User: The target is a nuclear pore complex subunit from a Bacteroidales bacterium.

Target sequence: MEGYFTAASEDSPSIMFDAEKGFIEIVGKSLPENANACYNPLFNLVKEYIKSPQQKTTVNLRLLYLNSSSAKKILEIITLLECLPKQGYDVDLLWHYNANDEDMHEEGEEFKRMTDLQVTLISEE

Starting minibinder: HNLTPKERLRKRQLKAFMIHYRLKRLLAKGTIDSPEDKAALAEIQREIAGLTEEEIAFLIRFGFIDQ

Folding the sequences together gives this model.
Amino acid sequence: MEGYFTAASEDSPSIMFDAEKGFIEIVGKSLPENANACYNPLFNLVKEYIKSPQQKTTVNLRLLYLNSSSAKKILEIITLLECLPKQGYDVDLLWHYNANDEDMHEEGEEFKRMTDLQVTLISEE
Amino acid sequence: HNLTPKERLRKRQLKAFMIHYRLKRLLAKGTIDSPEDKAALAEIQREIAGLTEEEIAFLIRFGFIDQ
């Protein structure tokens, strides 16, 4: 199984990428001291992935906190994927938020406005 | 309601970043001709006009806009 995984730490999310399944997942609190170090491995893997992608790519985001440097890096990764629908591939971004977390819900709505990808907001009970 | 001052600042900075990012993305389209794009620009401009001096300084330090 080819894959990339880093475990969550105190201020960094878990990150998973499975190129064979076309699956990206970022889970937890994203407040890294160095967002480049946290996200650039994923960015580089996605940059190579889009050269020979799966028919369907799913991006699963379940963030509890998000700072501006993390948002910038995530948007850079998302922008790499924006070419895929134009080439006939399916890309779905799933933004999960706890139902009682109005701030994360609002941030998901903003992400939807900041990309051409289809974004589905998923309320978790 | 029980946010610390640092948490409140982080949220303000993230909102400022998102407003700026939406502007840069809209302008990158080149021309703003459709009624939808014109409305989006007007809304973004109002949001930018509401940014505090601290929020603008954050965007400059973070490298999102030049002096």

Advisor: All structures and binding outcomes here come from computed models of the complex, not from measurements.

User: What does Y21F do? The binder's Y21, on helix 1, rests against the target's L75 and M114.

Advisor: The mutant underperforms badly in silico, with no reliable docking arrangement. Only a hydroxyl is removed, so that group may matter, though the contacts don't show why.

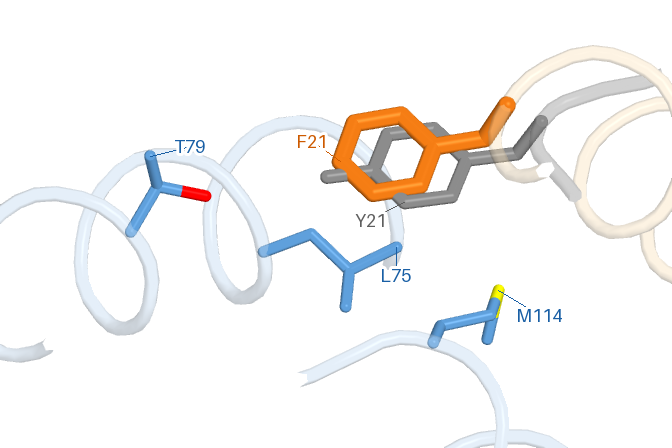
Y21F beside the target's L75, T79 and M114, with the old side chain gray, the new one orange and target residues blue. These views use one predicted model apiece and draw its polar contacts as dashes; only those that persist from model to model count as bonds in the text.

User: What about F17D/R22H, also on helix 1? F17 lies against the target's S68, A71, K72 and L75. R22 forms a salt bridge with its E110 and touches R113 and M114.

Advisor: A much weaker binder is expected, and its placement is uncertain. Putting charge on a largely nonpolar patch or losing the salt bridge could each be responsible.

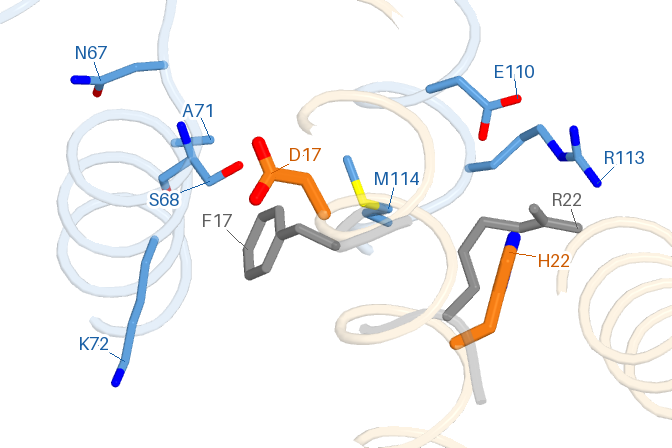
F17D/R22H laid onto the earlier design's pose, near the target's S68, A71, K72, E110, R113 and M114.

User: And R10I? R10, early in helix 1, touches the target's L31 and N67.

Advisor: It is expected to enhance affinity greatly and becomes the incumbent. I10 keeps both contacts and adds the target's Y65, which the binder's K11 now also reaches. A compact hydrophobic side chain probably suits these loops better than a long, charged one.

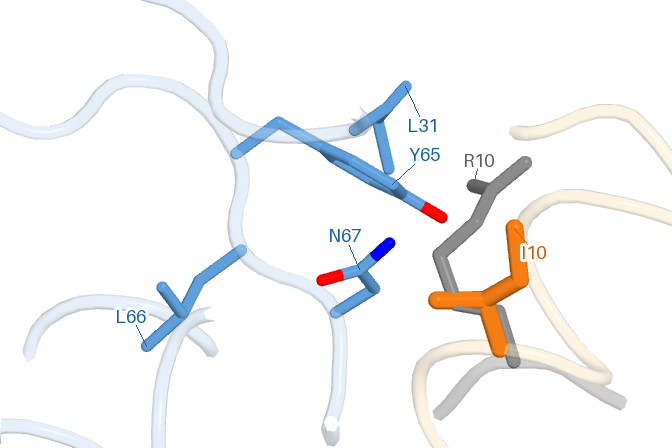
R10I with the target's L31, Y65, L66 and N67.

User: How does L14R fare? L14 nestles against the target's L66 and E107, with a backbone hydrogen bond to its S68.

Advisor: It underperforms the incumbent by a wide margin in silico and yields no trustworthy pose. Despite the acid nearby, this site probably needs leucine's fit.

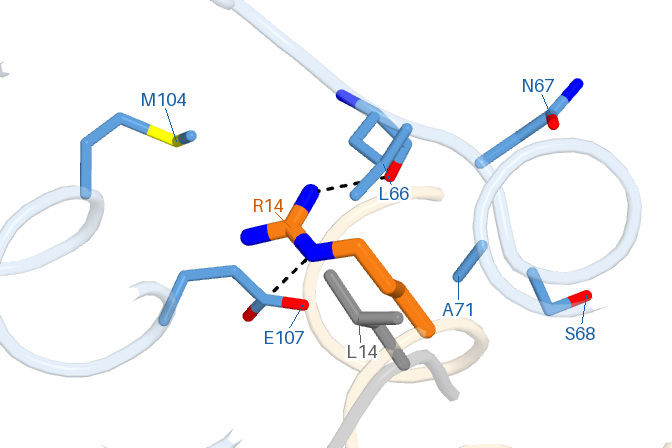
L14R among the target's L66, N67, S68, A71, M104 and E107.

User: What about R25F? R25 makes salt bridges with the target's E82 and D116, hydrogen-bonds to the M114 backbone, and touches M114 and T115.

Advisor: Affinity is expected to fall sharply. F25 still touches M114 and T115 but loses all three polar interactions, suggesting that this acidic spot needs a positive hydrogen-bond donor.

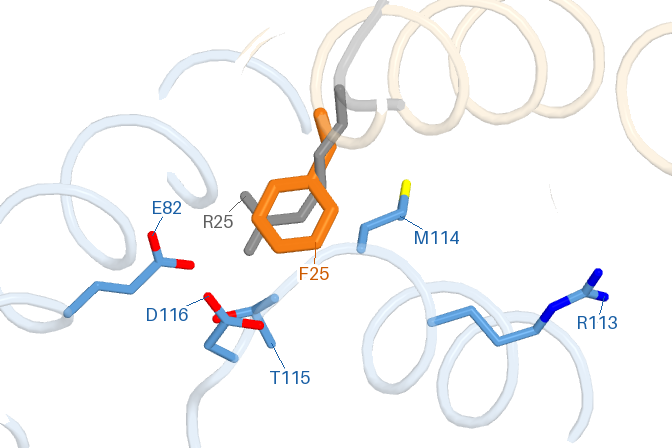
R25F near the target's E82, M114, T115 and D116.

User: And E7V? E7, on helix 1, leans on the target's Y65 and shares a backbone hydrogen bond with it.

Advisor: It performs about equally in silico, so the incumbent stays. V7 retains the packing without the hydrogen bond, while the binder's K11 trades its Y65 contact for a salt bridge with the target's D103. Glutamate seems dispensable here.

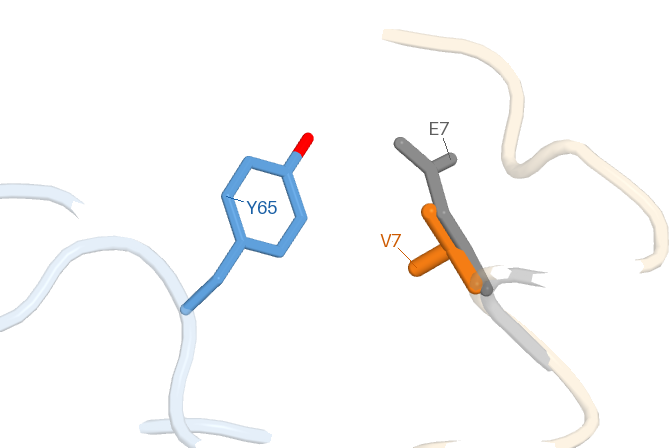
E7V beside the target's Y65.

User: What of Q13F/E43K? Q13 has a backbone hydrogen bond with the target's S68, and E43, on helix 2, just grazes its R113.

Advisor: This mutant is expected to be a far weaker binder, with no dependable pose. Phenylalanine might crowd S68, or lysine might repel R113; the pair cannot separate these effects.

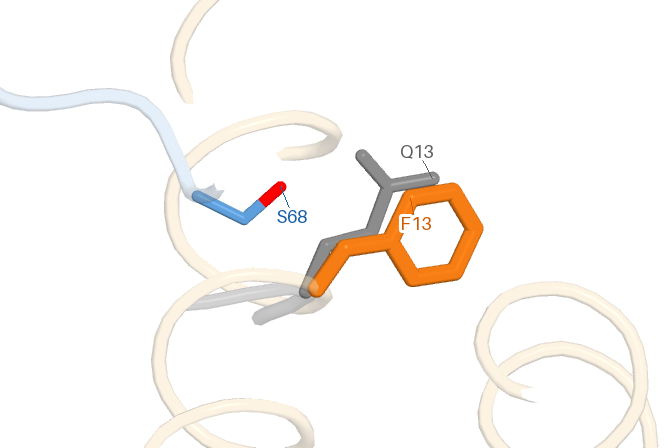
Q13F beside the target's S68.

User: And I10R/M18F? I10 contacts the target's L31, Y65 and N67, while M18, midway along helix 1, contacts its E107, E110, F111 and M114.

Advisor: Together they are expected to reduce affinity greatly. R10 retains only L31, and the binder's Q13 and L14 lose their backbone hydrogen bonds to the target's S68. F18 keeps methionine's partners. Undoing R10I could explain the drop, leaving M18F's effect unclear.

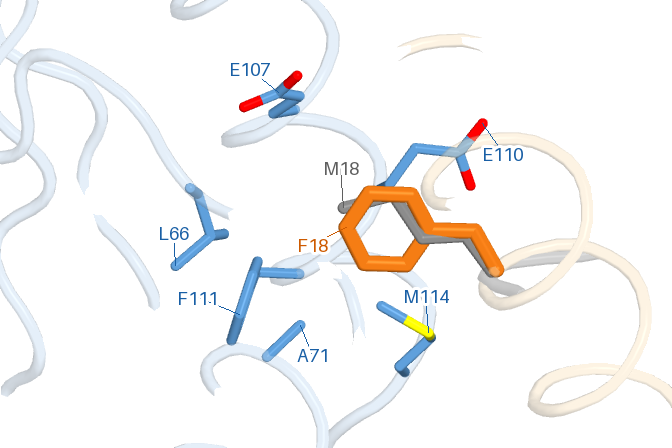
M18F among the target's L66, A71, E107, E110, F111 and M114.

User: What about E7Y/R22Q? E7 sits against the target's Y65, and R22 pairs with its E110, close to the like-charged R113.

Advisor: The mutant underperforms in silico. Y7 touches Y65 without the backbone hydrogen bond, and Q22 replaces the salt bridge with a hydrogen bond to E110. Since position 7 tolerates valine, the lost positive charge is a plausible cause, though tyrosine may contribute.

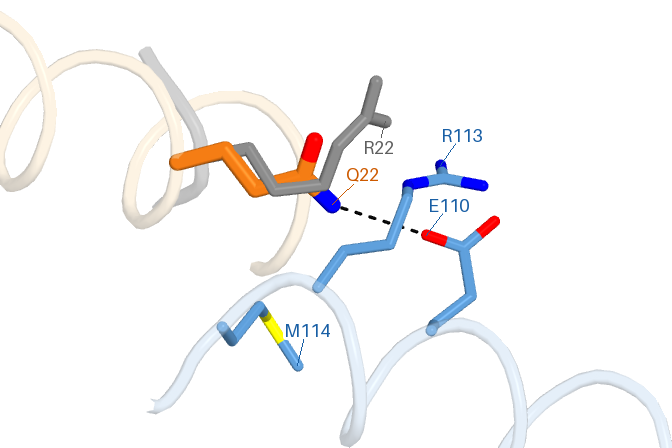
R22Q with the target's E110, R113 and M114.

User: How about L14I, where leucine meets the target's L66, S68 and E107?

Advisor: A large loss of affinity is expected, and the binder cannot be placed reliably. Isoleucine is equally large and hydrophobic but branches nearer the backbone. Together with L14R, this suggests a site selective for shape.

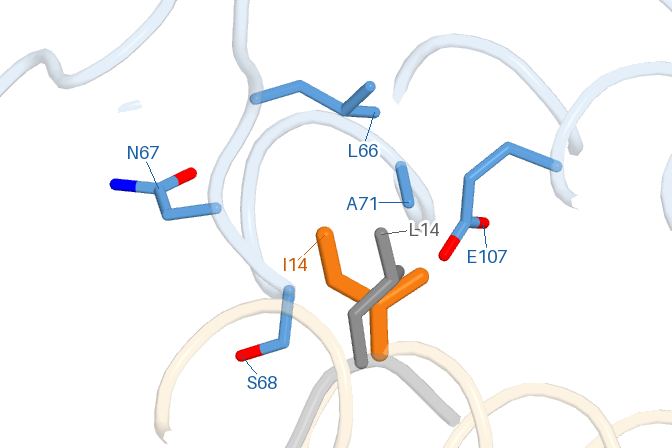
L14I among the target's L66, N67, S68, A71 and E107.

User: What does G63V do? G63, on helix 3, has no consistent contact with the target.

Advisor: It outperforms the incumbent in silico and replaces it. V63 makes no consistent contact either, but the binder's F62 now lies against the target's S68, S69 and K72. The benefit is probably indirect, through a repositioned helix end.

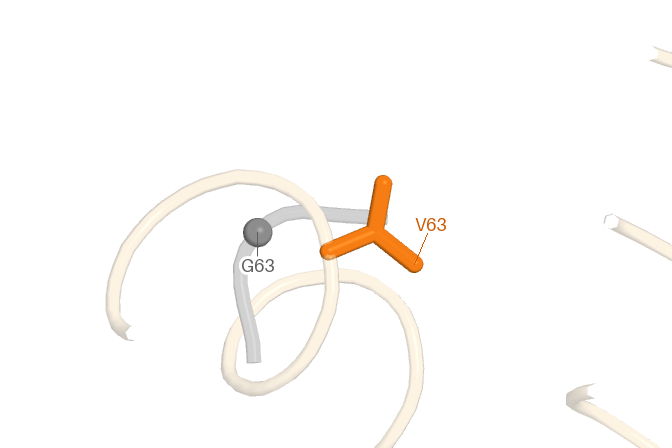
G63V, with no target residue close enough to draw.

User: And R25E? Arginine here bridges the target's E82 and D116 and bonds to its M114 backbone.

Advisor: Expect a much weaker binder, with no credible pose. Glutamate likely repels both acids, reinforcing the case for positive charge here.

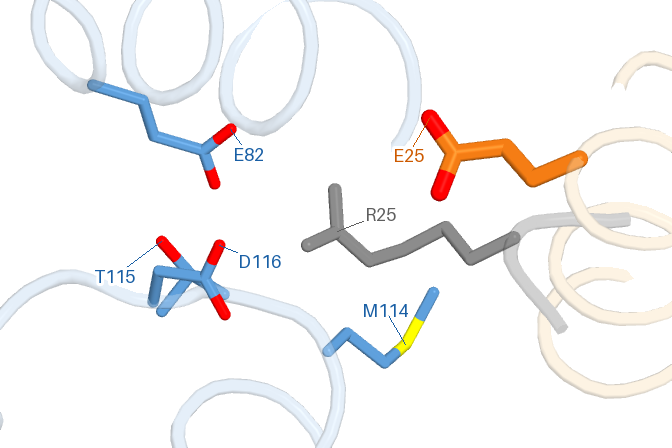
R25E near the target's E82, M114, T115 and D116.

User: What about I10E? Isoleucine here covers the target's L31, Y65 and N67.

Advisor: It is expected to reduce affinity. E10 touches and hydrogen-bonds to Y65 but loses L31 and N67, and both backbone hydrogen bonds to the target's S68 disappear. Isoleucine beats either charge tried, probably through better nonpolar packing.

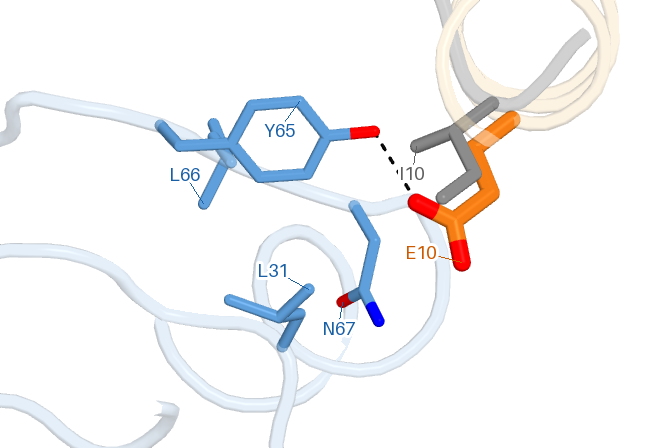
I10E with the target's L31, Y65, L66 and N67.

User: And I10E/F62L? I10 has those same loop contacts, and F62 touches the target's S68, S69 and K72.

Advisor: This mutant underperforms severely in silico. E10 behaves as before, L62 has no lasting target contact, and the binder's F58 also leaves the target's S68. The drop exceeds that of I10E alone, so F62L appears costly in this setting.

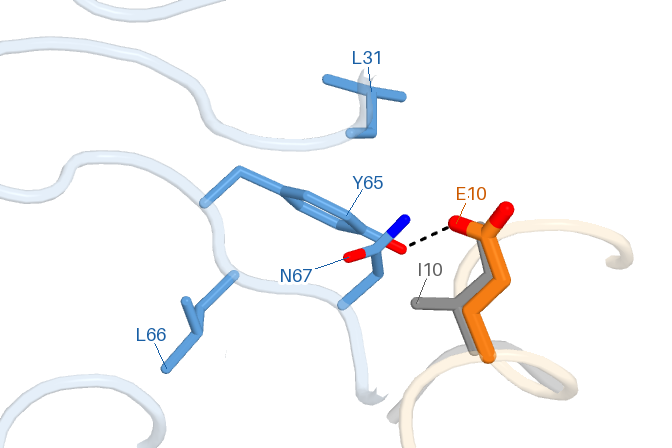
I10E, from the double mutant, near the target's L31, Y65, L66 and N67.

User: What about L59G/F62L? L59, on helix 3, has no regular target contact, while F62 meets the target's S68, S69 and K72.

Advisor: The mutant is expected to be a stronger binder and becomes the incumbent. G59 stays off the target, but L62 touches S68 and K72, and both L62 and the binder's D66 gain backbone hydrogen bonds with K72. Glycine may let this end settle differently, though neither mutation earns the credit alone.

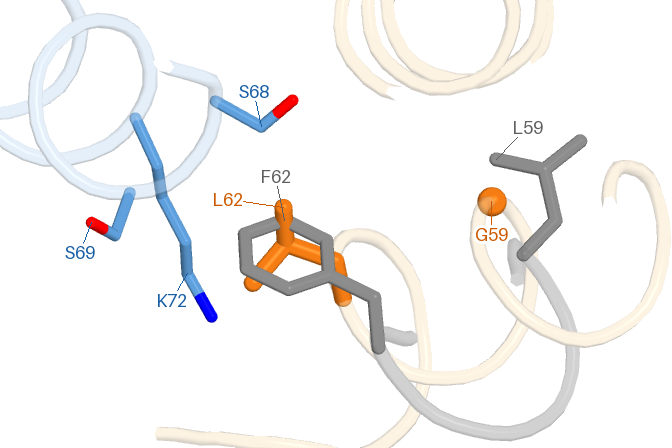
L59G/F62L with the target's S68, S69 and K72.

User: And E47L? E47, on helix 2, only brushes the target's R113.

Advisor: Expected affinity is essentially unchanged, and the incumbent stands. L47 has no persistent target contact, and the binder's I10 and K11 lose touch with the target's Y65. Position 47 seems peripheral.

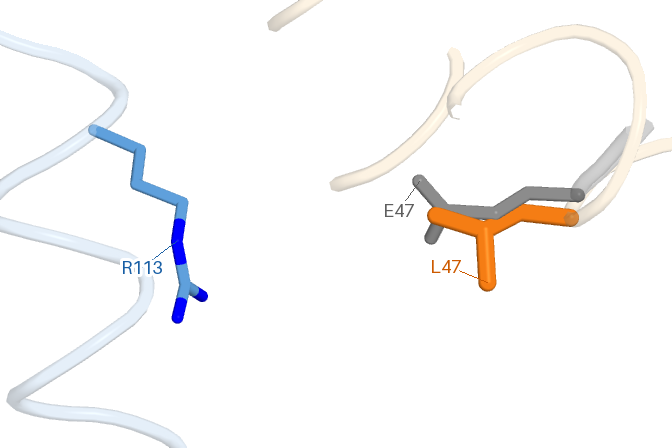
E47L near the target's R113.

User: Which design is best overall, and what does this target want?

Advisor: The best carries R10I/L59G/F62L/G63V. It far outperforms the start in silico, with a confidently modelled interface.

Final sequence: HNLTPKERLIKRQLKAFMIHYRLKRLLAKGTIDSPEDKAALAEIQREIAGLTEEEIAFGIRLVFIDQ

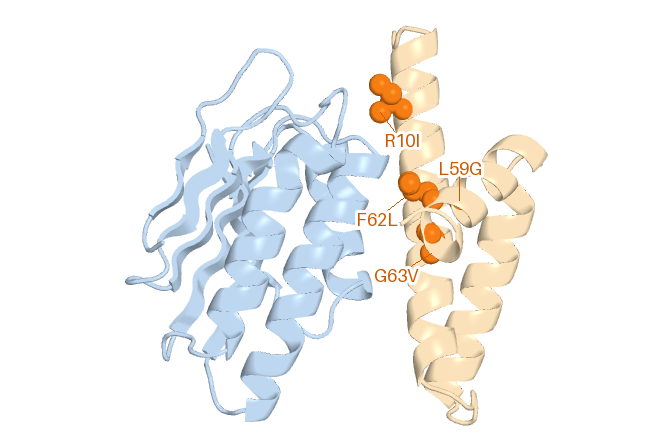
The final complex, with the target pale blue, the binder pale orange and side chains differing from the start as orange spheres.

The predictions favor an interface carried by the binder's helix 1, with isoleucine at 10 by the target's Y65 and N67, and leucine at 14 against its L66. They favor tyrosine at 21 against the target's L75 and M114, and arginine at 25 for its E82 and D116. The binder's Q13, F17, M18 and R22 also line the interface and seem worth keeping, though they were changed only in pairs. On helix 3, V63 and the G59/L62 combination are favored, apparently bringing that end against the target's S68 and K72.

Binder positions 7 and 47 each tolerate a hydrophobic swap. The predictions argue against charge at 10, reshaping 14, removing the hydroxyl at 21 and giving up the positive charge at 25.